Biochemist: The target is an AB hydrolase-1 domain-containing protein from Mesangiospermae.

Target sequence: MVKRKDLATAMNARIVGSGKETIVLAHGFGGDQSVWDKVLPDLAACHRVLLFDWCFSGAVKDPTLYDPVRYSSYDAFVEDLISILDEMKLTSTVFVGHSMSGMIGCIASVRRPDLFGRLVLVGPSPR

Starting nanobody, numbered sequentially: QVQLVESGGGLVQPGRSLRLSCAASGYTIEDGFLAWYRQAPGKQRELVASIPAPDRTYYADSVKGRFTISRDNGKNTVYLQMNSLKPEDTAVYYCNVMLRDYWGQGTQVTVSS

Predicted structure:
């Protein structure tokens, strides 16, 4: 696996708020991190909150990051998530996954249980 | 149940245009990666175009500049506009929700004199 340098920056990762516990908010298909705007103030009041945009998002400025062949399976998304968490030195996170991101979180937590303390699945998954 | 129905295929002369449609039911296309694939006889299925976000599209090199993928969320429909068609574009075209095993039954496109 080729390690992608500065992926957190490229995927617009940011931390808002403070606290011992880090909540990771992962948006679903067709979206970007703005889907969390209405809940973010409440979460950030008591927690560190990590947001980012998946590589397919229109908010990600470098279109070469999205390779539809690589992203034809969950593995590529899982690798990107793990890379961001490792880059930002986050462990035992509360991962909140909307739609497809719920499955990504589940797979990632099996591969790297040290990175995930809890998983929260939000919204309907595509069937 | 999820259903994807392709339409708009047919027999056309080289250089002409076709517009394929993929109507979805049981699935909201705004929530997923939509793609068009094609499969010619004796060949592997290949990705033609994808639209993973409203302002993000991807095209295979063989169709870039000639084909355009688009979506209409209000009609829950994905389109493939195919211009300047060539004999090598002859294939069955399939609509697909990427990362999911949702496929249409396909629509035949034949480009021949």

Structural biologist: All structures and outcomes here are computed predictions, not measurements.

Biochemist: What does F33I do, in the binder's CDR1?

Structural biologist: Phe33 lies against the target's Phe29, Phe56, Tyr66 and Phe77. The mutant ranks better and becomes the working design. Ile33 keeps only Phe29, so a smaller hydrophobic side chain may fit this aromatic patch more comfortably.

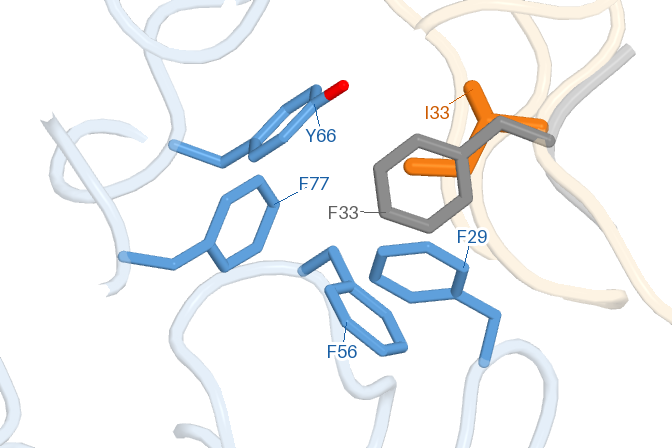
F33I, with the old side chain gray, the new one orange, and target Phe29, Phe56, Tyr66 and Phe77 blue. Throughout, dashed lines are the polar contacts of just the one model drawn; a bond that most other predictions lack is treated as absent in the text.

Biochemist: And A53S, in CDR2?

Structural biologist: Ala53 grazes target Phe56 and Gly58. The ranking hardly moves, so alanine stays. Ser53 hydrogen-bonds to the Phe56 backbone, perhaps only repaying the cost of taking its hydroxyl out of water.

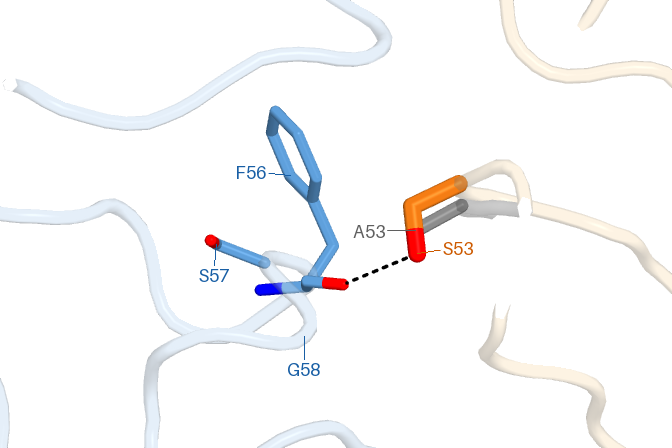
A53S beside target Phe56, Ser57 and Gly58.

Biochemist: What about P52T with D55G?

Structural biologist: In CDR2, Pro52 rests on target Phe56 and Tyr66, while Asp55 brushes Gly58. This pair scores below the working design. It has no reliably predicted placement, and neither replacement can be singled out.

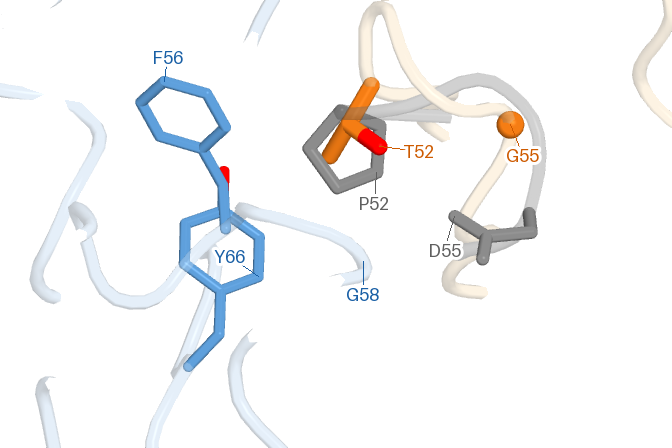
P52T and D55G with target Phe56, Gly58 and Tyr66.

Biochemist: How does P54S fare?

Structural biologist: Pro54, in the same loop, just reaches target Gly30. The mutant ranks far worse. Its position on the target is uncertain; losing proline's rigidity may unsettle this version of the loop.

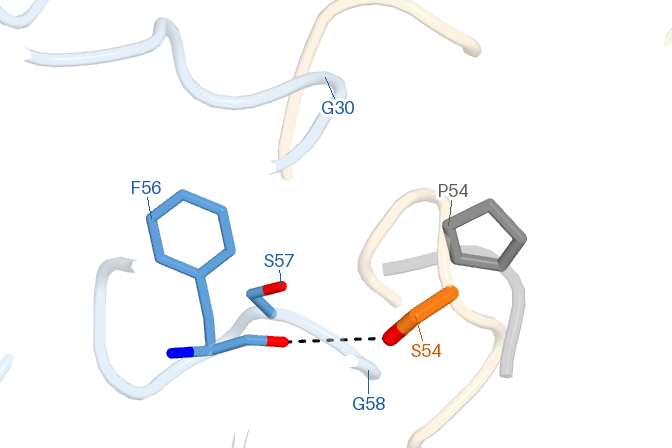
P54S near target Gly30, Phe56, Ser57 and Gly58.

Biochemist: And P52I?

Structural biologist: It replaces the proline lying against target Phe56 and Tyr66, and scores far below the working design. No dependable binding mode emerges. Isoleucine may be too bulky there.

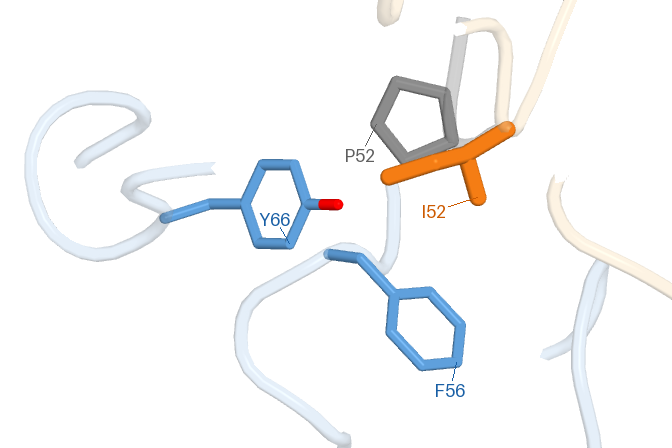
P52I beside target Phe56 and Tyr66.

Biochemist: What about P52A?

Structural biologist: The same proline, with the same aromatic partners, gives way to a methyl side chain. That ranks worse, so proline stays. The docking is unresolved, but alanine may offer too little hydrophobic surface.

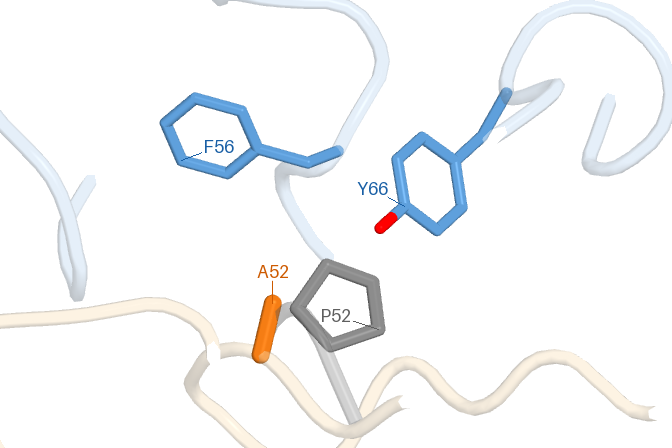
P52A with target Phe56 and Tyr66.

Biochemist: What happens with L99G, in CDR3?

Structural biologist: Leu99 nestles among target Phe29, Ser72, Ser73, Tyr74 and Phe77. The mutant falls far below the working design and has no trustworthy placement. Glycine probably leaves this largely aromatic site empty and loosens the loop.

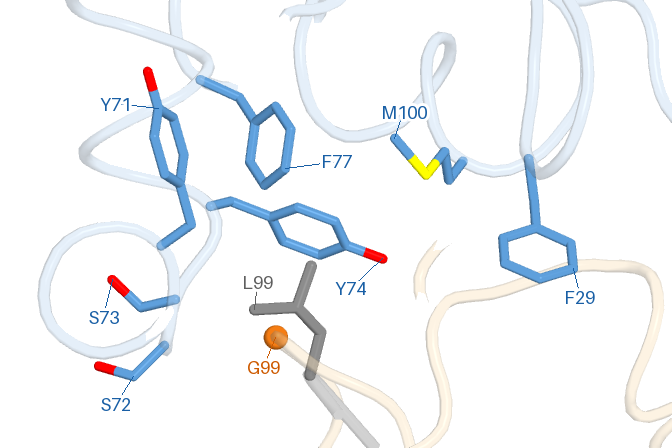
L99G amid target Phe29, Ser72, Ser73, Tyr74 and Phe77.

Biochemist: And R56H, in CDR2?

Structural biologist: The binder's Arg56 hydrogen-bonds to the backbone of target Ser57 and Val60 and leans on Pro63. Histidine ranks worse. Its contacts are uncertain, but it probably lacks the reach for those bonds.

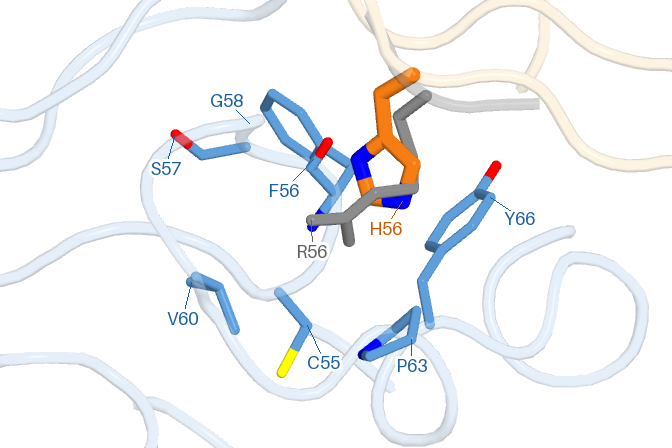
R56H near target Ser57, Val60 and Pro63.

Biochemist: What does M98T do?

Structural biologist: Met98, in CDR3, contacts target Pro68 and Ser72. This mutant scores far above the working design and takes its place. Thr98 only skims target Phe29 and Tyr71, while the binder's Ser50 now meets Pro68. The shorter side chain may let the surfaces settle together.

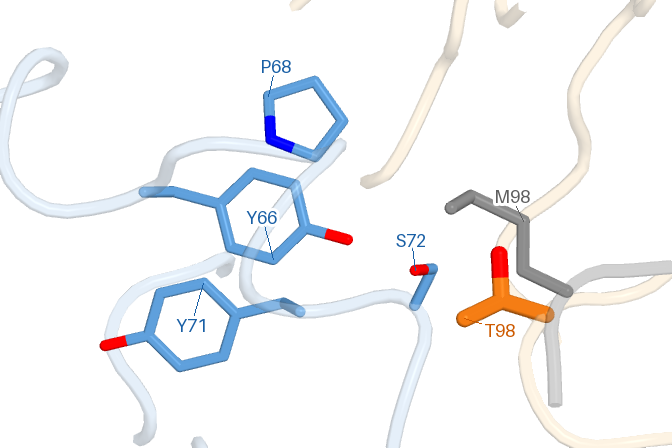
M98T with target Tyr66, Pro68, Tyr71 and Ser72.

Biochemist: How about Y58W, R100L and Y102F together?

Structural biologist: Tyr58, in CDR2, hydrogen-bonds to the target's Pro63 backbone and lies against Pro63, Tyr66 and Pro68. In CDR3, Arg100 contacts target Met100 and Pro126, and Tyr102 has no consistent partner. The combination ranks worse. Trp58 keeps only Pro68, Leu100 grazes Met100, and Phe102 remains unengaged. Losing Tyr58's hydrogen bond could matter, but that isn't isolated.

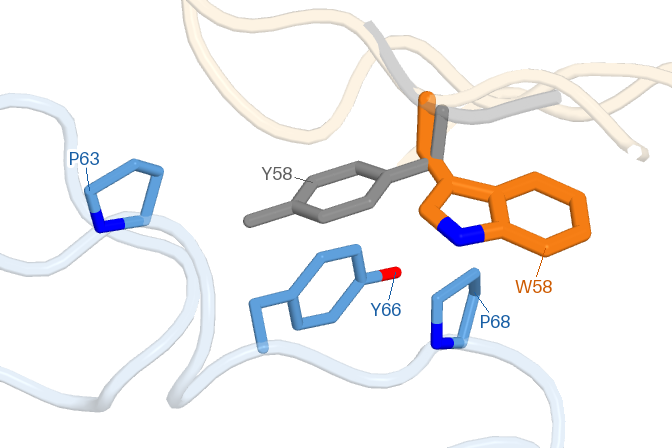
Y58W beside target Pro63, Tyr66 and Pro68.

Biochemist: And L99I?

Structural biologist: Leu99 now touches target Met100 as well as Phe29, Ser72, Ser73, Tyr74 and Phe77. Its isomer ranks far worse. Ile99 holds Ser73, Tyr74 and Phe77 but loses the rest, suggesting that the site needs leucine's shape, which branches farther from the backbone.

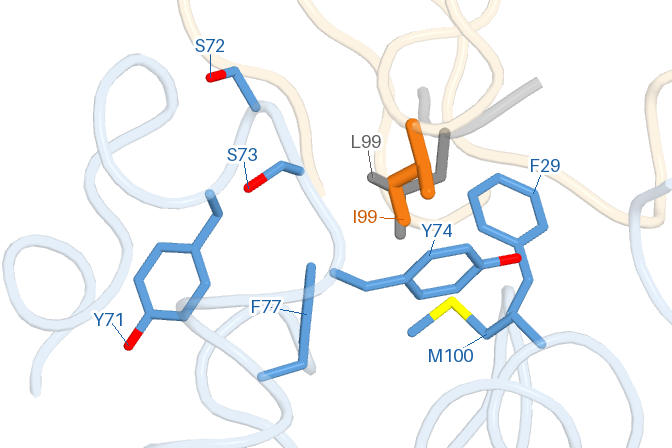
L99I among target Phe29, Ser72, Ser73, Tyr74, Phe77 and Met100.

Biochemist: What of G32F, I33V and T98I?

Structural biologist: In CDR1, Gly32 brushes target Phe29, and Ile33 sits against Phe29 and Phe56. Thr98 lightly touches Phe29 and Tyr71. Together they score far below the working design, with no credible placement. Crowding around Phe29 is possible, though the cause can't be separated out.

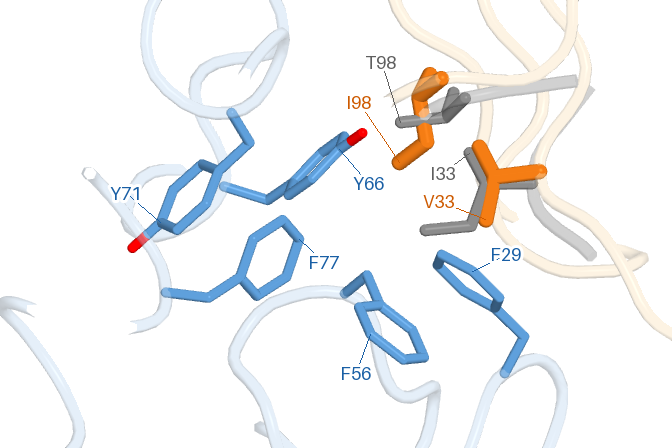
I33V and T98I with target Phe29, Phe56, Tyr66, Tyr71 and Phe77.

Biochemist: And T28D with P54S?

Structural biologist: Neither Thr28, in CDR1, nor Pro54 has a lasting target contact at this stage. The mutant ranks worse. Asp28 stays free, Ser54 hydrogen-bonds to the target's Phe56 backbone, and the binder's Ala53 gains Gly30, but Pro52 loses Tyr66. CDR2 may shift at a cost the new bond doesn't cover.

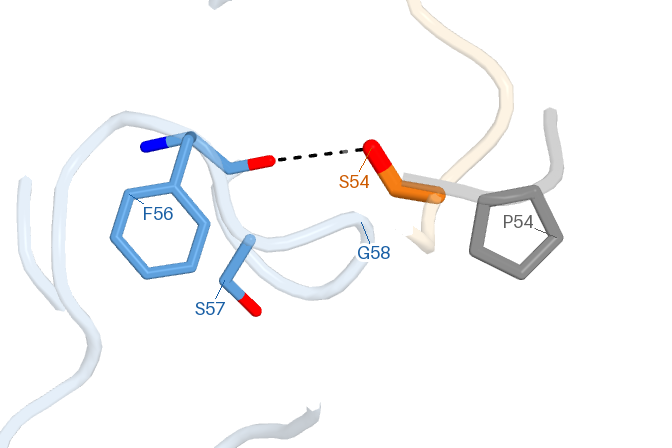
P54S near target Phe56, Ser57 and Gly58.

Biochemist: What about P52V with P54S?

Structural biologist: Pro52 rests on target Phe56 and Tyr66, and Pro54 has no regular partner. The pair ranks better and is carried forward. Val52 keeps both aromatic contacts, Ser54 grazes target Gly58, and Ala53 meets Gly30. The binder's Asp31 also gains a backbone-to-backbone hydrogen bond with Gly30. Since P54S fares poorly alongside Pro52, the replacements may cooperate in reshaping the loop, though valine isn't tested alone.

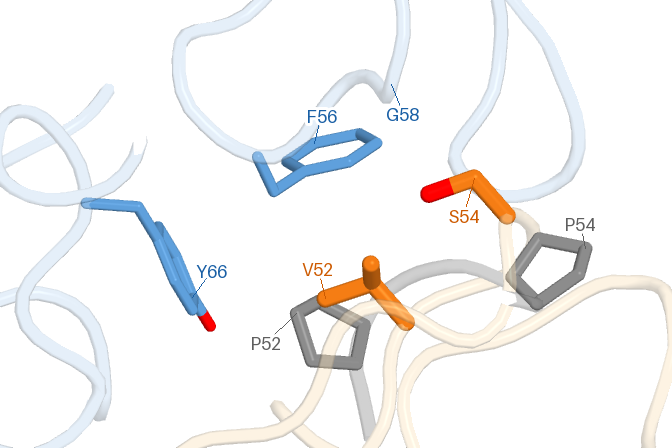
P52V and P54S with target Phe56, Gly58 and Tyr66.

Biochemist: And R56M?

Structural biologist: Arg56 still bonds to the backbone of target Ser57 and Val60 and contacts Pro63. Methionine scores far below it. Met56 merely skims target Ser57 and Gly58, and the binder's Tyr58 loses its hydrogen bond to Pro63. Taken with histidine, this suggests a need for both length and hydrogen-bond donors.

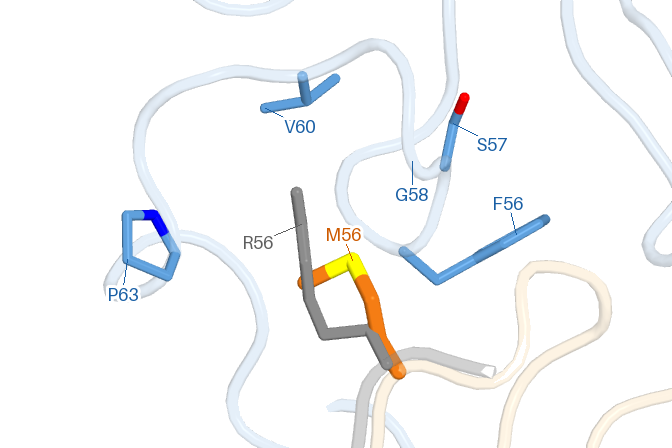
R56M beside target Ser57, Gly58, Val60 and Pro63.

Biochemist: How does A53S fare in this loop?

Structural biologist: Ala53 now lies against target Gly30. The mutant ranks level with the working design and isn't kept. Ser53 retains Gly30 and hydrogen-bonds to the Phe29 backbone, again perhaps just trading away a bond to water.

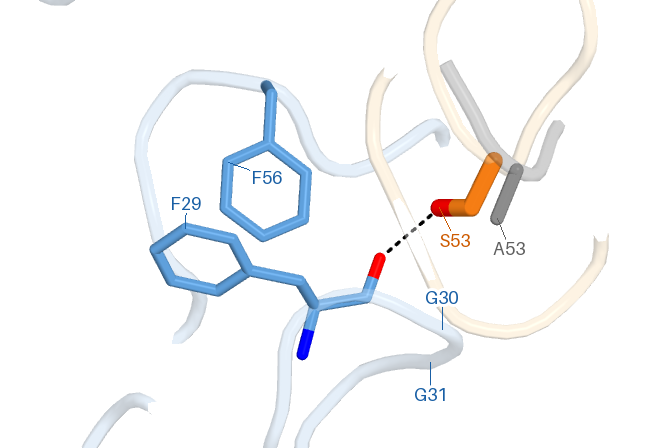
A53S near target Phe29, Gly30 and Gly31.

Biochemist: And T28D alone?

Structural biologist: Thr28 has no persistent target contact. The ranking is essentially unchanged, so threonine stays. Asp28 finds no partner either, which probably explains the indifference.

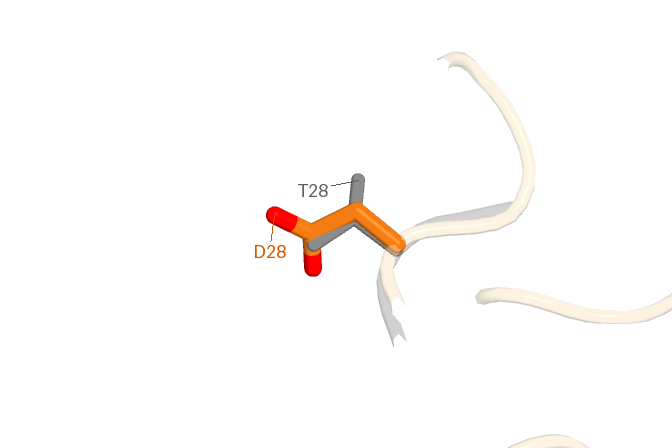
T28D, with no target residue near enough to draw.

Biochemist: What about T28D, E30R and R100I together?

Structural biologist: Thr28 is unengaged, Glu30 in CDR1 brushes target Gly30, and Arg100 contacts target Met100 and Pro126. This mutant scores above the working design and replaces it. Asp28 remains free, Arg30 still brushes Gly30, and Ile100 keeps only Met100, a plausible hydrophobic pairing. T28D alone is neutral, hinting at the other replacements, but the contacts don't explain the gain.

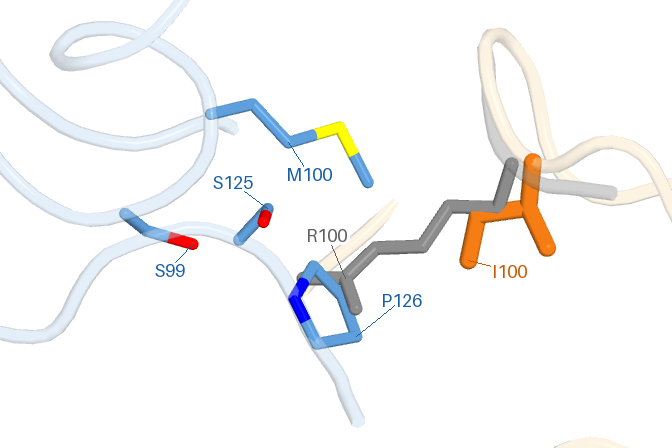
R100I with target Ser99, Met100, Ser125 and Pro126.

Biochemist: Which design comes out best overall?

Structural biologist: That last mutant, carrying T28D, E30R, F33I, P52V, P54S, M98T and R100I. It ranks far better than the start, and its interface is confidently predicted.

Final sequence: QVQLVESGGGLVQPGRSLRLSCAASGYDIRDGILAWYRQAPGKQRELVASIVASDRTYYADSVKGRFTISRDNGKNTVYLQMNSLKPEDTAVYYCNVTLIDYWGQGTQVTVSS

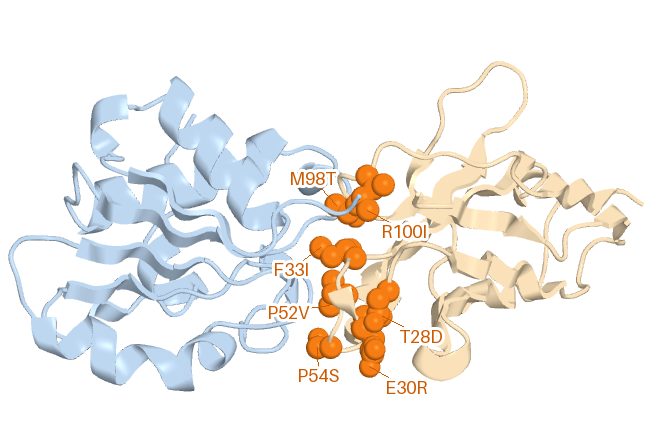
The final complex, with the target pale blue, the binder pale orange, and side chains that differ from the start as orange spheres.

Biochemist: So what does this target want from a binder?

Structural biologist: The predictions favor well-fitted hydrophobic side chains against its aromatic residues: leucine at binder position 99, among target Phe29, Tyr74, Phe77 and Met100, and isoleucine at 33, finally against Phe29, Phe56 and Tyr66. They also favor hydrogen bonds to the target's backbone, from Arg56 to Ser57 and Val60, Tyr58 to Pro63, and Asp31's backbone to Gly30.

Around that core, the binder's Leu47 and Ser50 cover target Pro68, while Tyr27 and Ile100 meet Met100. Threonine is preferred to methionine at 98, and Val52 and Ser54 are favored as a pair.

The predictions argue against glycine or isoleucine at 99, histidine or methionine at 56, alanine or isoleucine at 52 beside Pro54, and Ser54 beside Pro52. An extra contact is not enough in itself, as Ser53's hydrogen bonds bring no predicted gain.